Interviewer: What is the target?

Designer: A HEAT repeat domain-containing protein from Paenibacillus, possibly just one domain of it.

Interviewer: And the site?

Designer: A largely helical surface mixing acidic and aromatic side chains. Structures and outcomes here are all model predictions, so experiments might show different effects on binding.

Interviewer: Here is the target sequence: MDSQPGSSVTYTEQHMELVRQGLRAIREYWQGANTVEKRSLLFCLDRYLDPYFGYELSFKEELIQLLERELFGCNVQIVKEDILQLLSEYASDRLDYLAEHLMDMDPELLPDAIYALGLTFNAAYLPIVTRFEQHEQPVVRAAATQALIELGRKQE

And the starting nanobody, numbered sequentially along its chain: QVQLQESGGGLVQAGGSLRLSCAASGRVSNNLRFGWFRQAPGKEREFVTAISSSGRVANYADSVKGRFTISRDNAKNTAYLQMNSLKPEDTAVYYCAGRSKDADSPSGYSFYWGQGTQVTVSS

Here is the predicted structure of the unmutated complex.
């Protein structure tokens, strides 16, 4: 019943070199990449964003903003799911583009997007998340409830 | 507040297989990421694999790619490490690791470690 890792997608030294070169190289690769190539780059980025490995990406905030825009771009669902996983894990306290466009989110991704806003711990997102507490789909209502719990942890 | 308990270690012959489990208990959040690290005698602890909270993204050290598979069962808050085609150089204490976002942590994350389970691969 529970999901398993869905893919044996891997990344190579080429992907690691792109990340070391910086955001411009990442953006250029992304523009020409197919689904598998996009997923490989995102898997590589997970390594470079994970605090266990101690990398410091000077362009992290710009990368987060690029990924937010790609959620609403021309990408297939599995790529957007991978993007949301990175945003949930690694965004610091701001996902403003996602929040501003949450009402336009693909329905299948909406629960994950709402929870990603919760994991910013940013109370500024309370109003937009609250609008989903009465959503017709139970999974969206559950995500909103969980996100509101997370958003309430950082009170002023 | 999260406790991690490994199981499934032991002695196995080269070419054999083992499956490790790591059960999380306590205040387990929906964003808990599981990982496995290992430490051989006289060596520093090294990364083996990690799996995202959703289970969609997994990363592997080059030395284990194609032989090891991480998975998770979120209903049980448990991660698994399937280790196939084991080699003597896989001999180590294997540690389950957990990481979650934490609003109250100065780093933004809480980290959790299990006590470790011994894996010994004989030639």
């Amino acid at each position: 019943m529970d999901s398993q890792p869905g893919s044996s997608v891997t990344y190579t030294e080429q992907h690691m070199e792109l990340v070391r070169q910086g955001l411009r190289a990442i953006r250029e690769y992304w523009q020409g990449a197919n689904t598998v190539e996009k997923r490989s780059l995102l898997f590589c980025l997970d390594r470079y964003l994970d605090p266990y490995f101690g990398y410091e990406l000077s362009f992290k905030e710009e990368l987060i903003q690029l990924l937010e825009r790609e959620l609403f771009g021309c990408n297939v669902q599995i790529v957007k799911e991978d993007i949301l996983q990175l945003l949930s894990e690694y965004a610091s306290d701001r996902l403003d583009y996602l929040a501003e466009h949450l009402m336009d989110m693909d329905p299948e991704l909406l629960p994950d997007a709402i929870y990603a806003l919760g994991l910013t711990f940013n109370a500024a997102y309370l109003p937009i998340v609250t609008r989903f507490e009465q959503h017709e789909q139970p999974v969206v209502r559950a995500a909103a409830t969980q996100a509101l719990i997370e958003l309430g942890r950082k009170q002023e | 507040q999260v406790q991690l308990q490994e199981s499934g270690g032991g002695l196995v012959q080269a070419g054999g297989s083992l499956r490790l489990s790591c059960a999380a208990s306590g205040r387990v959040s929906n964003n808990l990421r599981f990982g496995w690290f290992r430490q051989a005698p006289g060596k520093e602890r090294e990364f083996v694999t990690a799996i995202s909270s959703s289970g969609r993204v997994a990363n592997y050290a080059d030395s284990v790619k194609g032989r090891f598979t991480i998975s998770r069962d979120n209903a049980k808050n448990t991660a698994y490490l399937q280790m196939n085609s084991l080699k003597p150089e896989d001999t180590a204490v294997y540690y389950c690791a957990g990481r979650s976002k934490d609003a109250d942590s100065p780093s933004g994350y809480s980290f959790y470690w299990g006590q470790g389970t011994q894996v010994t691969v004989s030639s």

In the first trial, is the binder's CDR3 mutation Y109D bad news for binding?

Designer: Yes, predicted binding suffers. Tyr109 rests against the target's Pro51 and hydrogen-bonds to its Glu89 backbone, whereas aspartate only grazes Pro51. The binder's Arg99 also loses its salt bridge to the target's Asp50. A short, negative side chain probably suits this acidic area poorly.

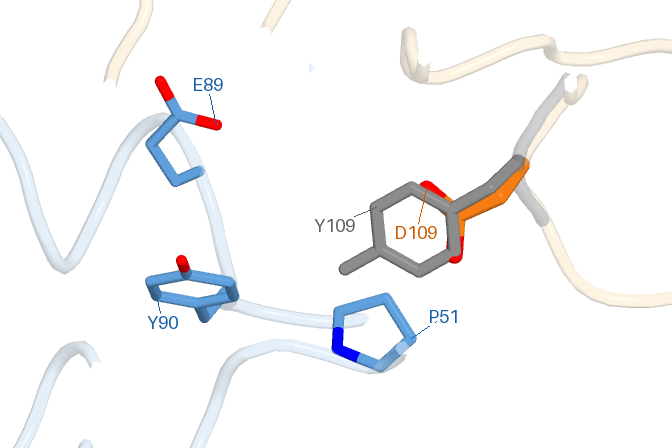
Y109D near Pro51, Glu89 and Tyr90, with the old side chain gray, the new one orange and target residues blue. Here and below, any dashes link polar atoms that lie close in one sampled model; the text counts only contacts that most of the models share.

Interviewer: Is N30S, in CDR1, tolerated without loss of affinity?

Designer: Yes, with predicted affinity about unchanged. Asn30 packs against the target's Tyr115, and serine hydrogen-bonds to it instead, apparently an even trade. Asn30 stays.

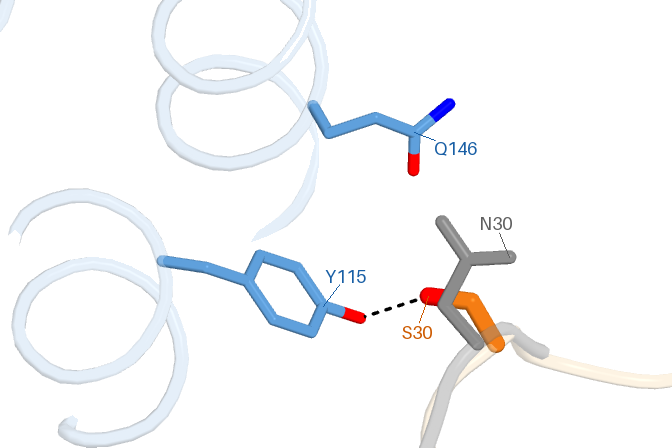
N30S near the target's Tyr115 and Gln146.

Interviewer: Is the CDR3 variant K101Y a poorer binder than the baseline?

Designer: Yes, far poorer in the prediction. Lys101 hydrogen-bonds to the target's backbone at Ser88, Ala91 and Leu119, and lies against Glu89, Leu119 and Phe121. Tyrosine yields no reliable pose, so its contacts are unknown. Presumably a rigid ring cannot replace a flexible chain whose amine serves several carbonyls at once.

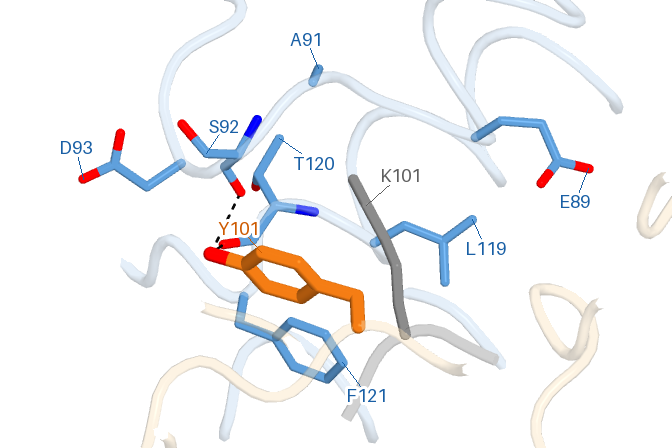
K101Y among target residues including Glu89, Ala91, Leu119 and Phe121.

Interviewer: Any binding penalty from S54R, in CDR2?

Designer: None; it's a predicted bonus. Ser54 hydrogen-bonds to the target's Gln85. Arginine packs against Gln85 and Tyr115 and forms a salt bridge with Asp112, while neighboring binder residues add contacts. The longer reach may be what helps. This becomes the baseline.

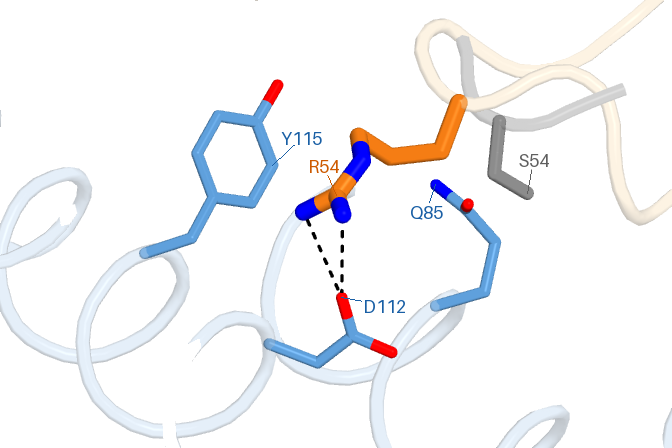
S54R with the target's Gln85, Asp112 and Tyr115.

Interviewer: Real talk, is R33Y in CDR1 bad news?

Designer: Yes, modelled binding suffers. Arg33 makes salt bridges with the target's Asp46, Asp50 and Glu89 and a hydrogen bond with Tyr90. Tyrosine hydrogen-bonds to both aspartates and touches Tyr52, but is uncharged. That acidic cluster seems to want a positive partner, so Arg33 stays.

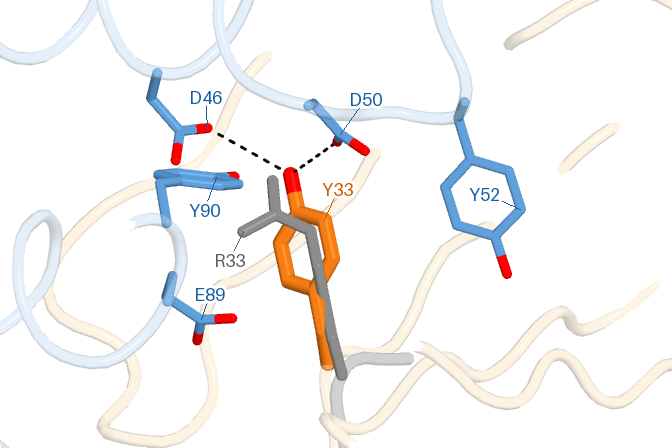
R33Y with the target's Asp46, Asp50, Tyr52, Glu89 and Tyr90.

Interviewer: Is G55H, in CDR2, tolerated?

Designer: Yes, expected affinity is about the same. Gly55 only brushes the target, while histidine packs against its Asp112 and hydrogen-bonds to it. Losses elsewhere, including the bond from the binder's Arg33 to the target's Tyr90, may offset that. Glycine remains.

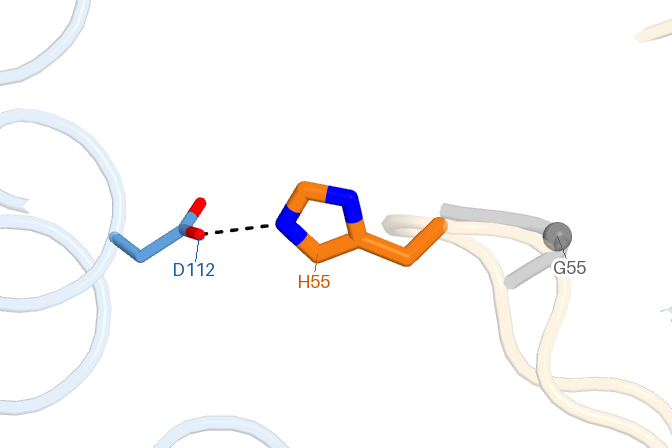
G55H beside the target's Asp112, with the old binder laid onto the new pose.

Interviewer: Does A58T, also in CDR2, make a poorer binder?

Designer: No, a better one, as computed. Ala58 rests on Gly6 in the target's N-terminal loop, and threonine hydrogen-bonds to that residue's backbone. This may secure the loop, outweighing the binder's lost hydrogen bonds to the target's Tyr115. The baseline now carries S54R and A58T.

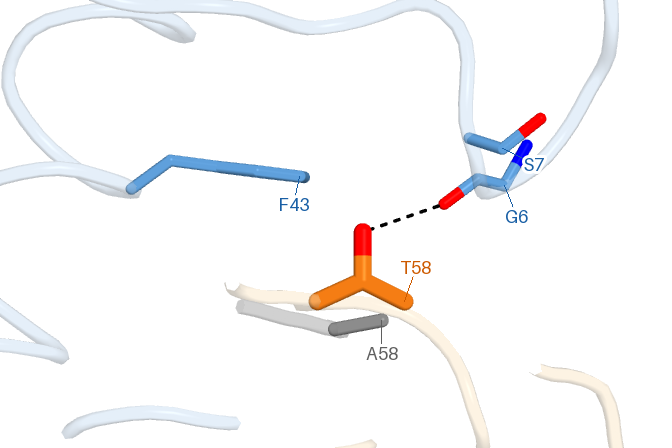
A58T near the target's Gly6, Ser7 and Phe43.

Interviewer: Any penalty from D104N, in CDR3?

Designer: None predicted, and no bonus either. Neither side chain keeps steady contact with the target, which probably explains why removing the charge matters little. Asp104 stays.

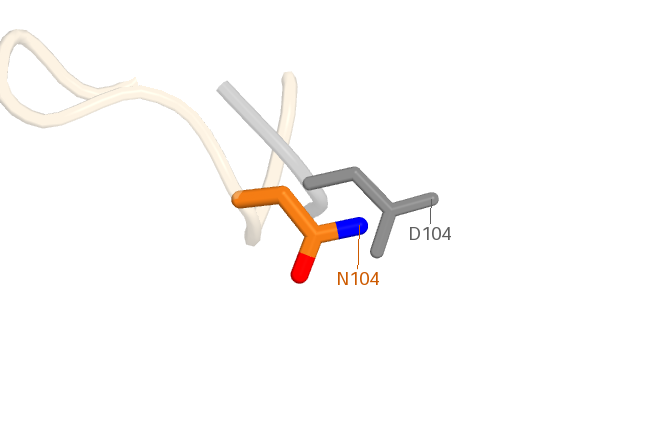
D104N, with no target residue close enough to draw.

Interviewer: Is F111V, in the same loop, bad news?

Designer: No, the prediction is neutral news. Phe111 leans on the target's Pro51, and the smaller valine has no lasting contact. That packing appears dispensable, though the baseline keeps phenylalanine.

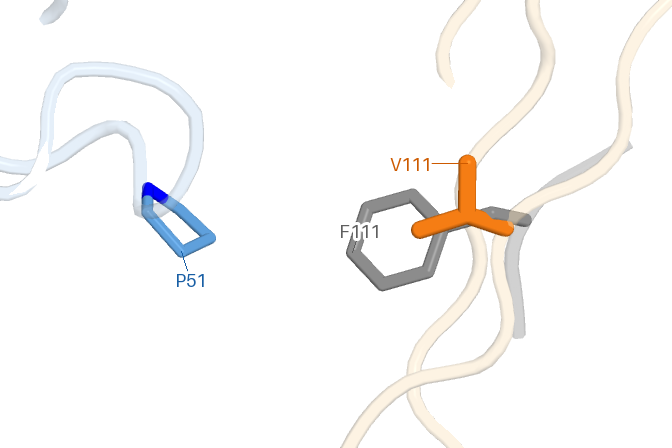
F111V beside the target's Pro51.

Interviewer: Is N59W, in CDR2, tolerated without loss of affinity?

Designer: No, predicted affinity drops sharply. Asn59 hydrogen-bonds to the target's Tyr11, Asp46 and Phe43 backbone. Tryptophan merely packs against Asp46 and Gln85, and the binder's Ser52 and Ser53 lose their bonds to Gln85. A bulky ring likely cannot reproduce the small amide's network.

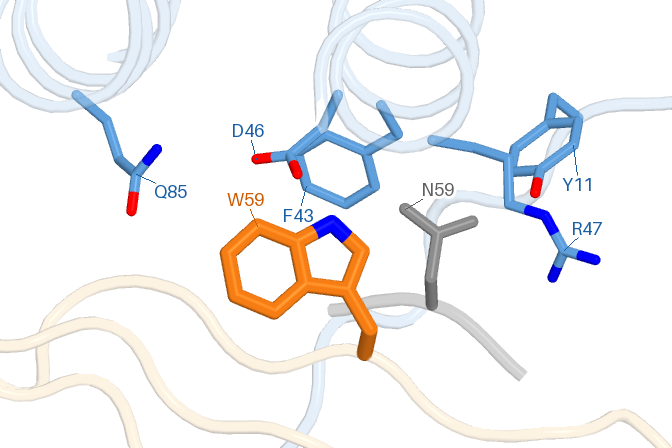
N59W with the target's Tyr11, Phe43, Asp46, Arg47 and Gln85.

Interviewer: Is the T58S variant a poorer binder than the baseline?

Designer: Yes, it is modelled as poorer. Threonine's bond to the target's Gly6 backbone disappears, serine only skims Tyr11, Phe43 and Asp46, and the pose shifts. Since serine has a hydroxyl too, threonine's methyl branch may be what positions that group. Thr58 stays.

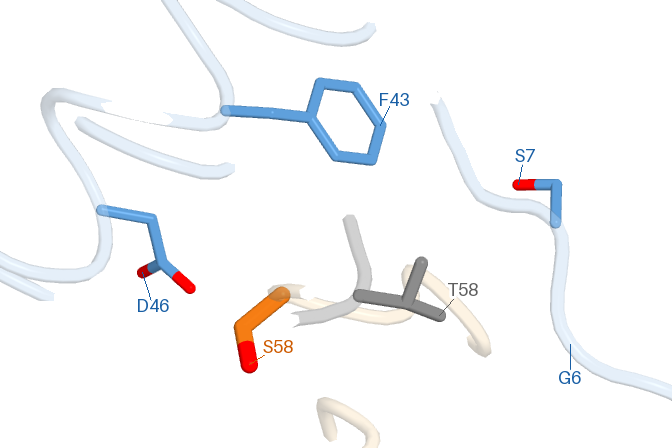
T58S near the target's Gly6, Ser7, Phe43 and Asp46.

Interviewer: Any binding penalty from N30F?

Designer: None, and no predicted bonus. Asparagine touches only the target's Tyr115, while phenylalanine also covers Leu119, Gln146 and Glu150. The contacts don't explain why that extra coverage earns nothing, and it isn't kept.

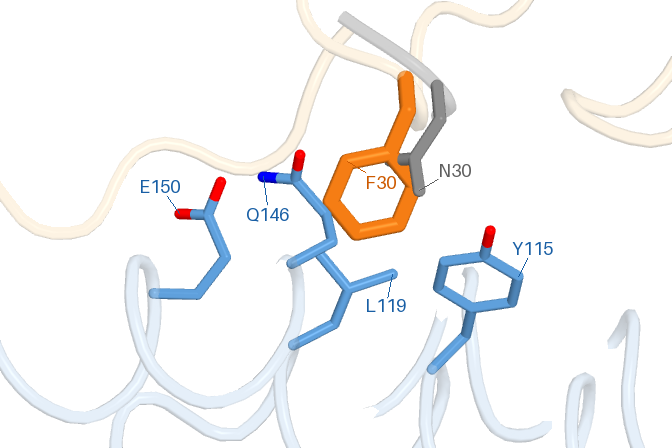
N30F with the target's Tyr115, Leu119, Gln146 and Glu150.

Interviewer: Is N30M bad news, then?

Designer: No, computed binding hardly moves. Methionine keeps asparagine's contact with the target's Tyr115 and adds Gln146. With small polar, aromatic and flexible nonpolar side chains all equivalent, this position looks permissive. Asn30 remains.

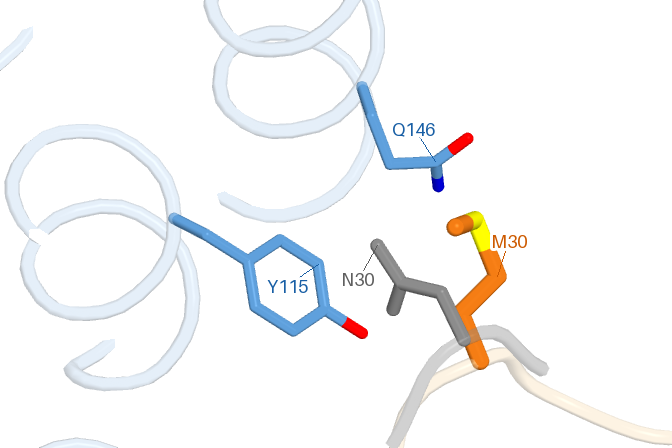
N30M with the target's Tyr115 and Gln146.

Interviewer: Is N59M tolerated?

Designer: No, much of the predicted affinity is lost. Methionine lies against the target's Arg47 and makes none of asparagine's bonds to Tyr11, Asp46 or Phe43. The binder's Arg54 and Arg56 also lose contact with the target's Gln85. As with tryptophan, the missing polar network is the likely cause, so Asn59 stays.

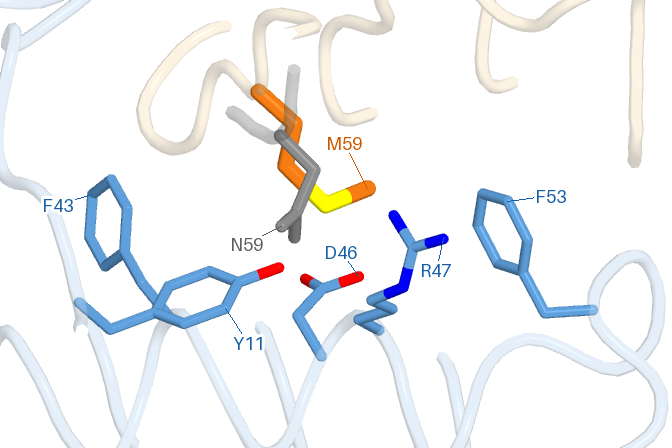
N59M with the target's Tyr11, Phe43, Asp46, Arg47 and Phe53.

Interviewer: Is the R54Y variant a poorer binder?

Designer: No, it is predicted to be equivalent. Both residues pack against the target's Gln85 and Asp112 and hydrogen-bond to Gln85 through their own backbone. Tyrosine trades the Asp112 salt bridge for a hydrogen bond to Ser88. That suggests reach with a polar tip matters more than charge here. Arg54 is retained.

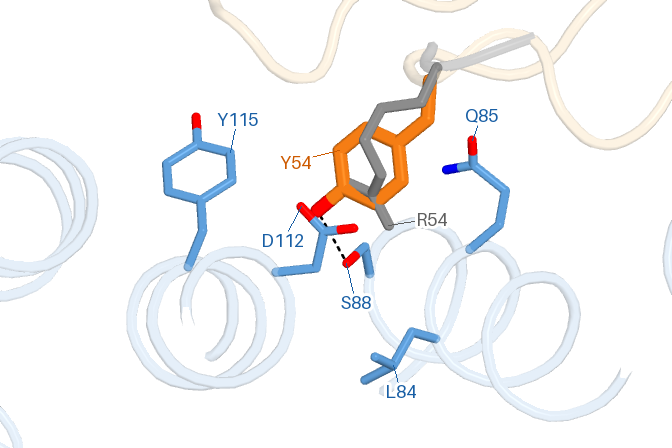
R54Y with the target's Gln85, Ser88, Asp112 and Tyr115.

Interviewer: Which design is best overall?

Designer: The one carrying S54R and A58T. It is predicted to bind far better than the start, with a confidently modelled interface.

Its sequence is: QVQLQESGGGLVQAGGSLRLSCAASGRVSNNLRFGWFRQAPGKEREFVTAISSRGRVTNYADSVKGRFTISRDNAKNTAYLQMNSLKPEDTAVYYCAGRSKDADSPSGYSFYWGQGTQVTVSS

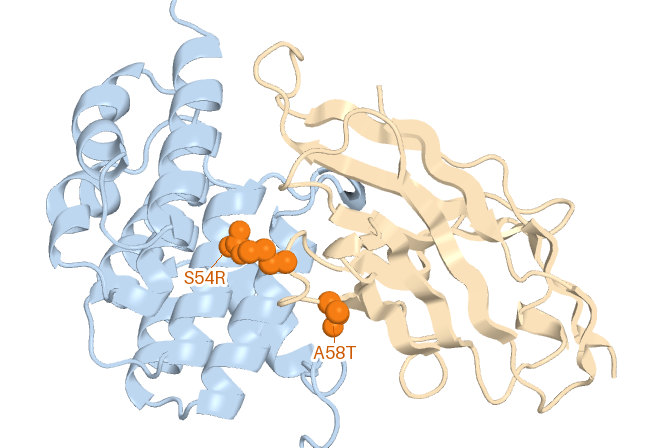
The final complex, with the target pale blue, the binder pale orange and the changed side chains as orange spheres.

Interviewer: So what does this target want from a binder?

Designer: The predictions favor Arg33 facing the target's acidic Asp46, Asp50 and Glu89, Lys101 reaching its backbone carbonyls, and Tyr109 against its Pro51. In CDR2, they favor Asn59 for a compact hydrogen-bond network, threonine at 58 for the target's Gly6 backbone, and a long, polar-tipped side chain at 54, arginine or tyrosine, spanning its Gln85 and Asp112.

Binder positions 30, 55, 104 and 111 accept the mutations tried without predicted gain, so extra contact alone is not enough. The predictions argue most strongly against tyrosine at 101 and large hydrophobic residues at 59, and also against removing the charge at 33, putting aspartate at 109 or shrinking Thr58.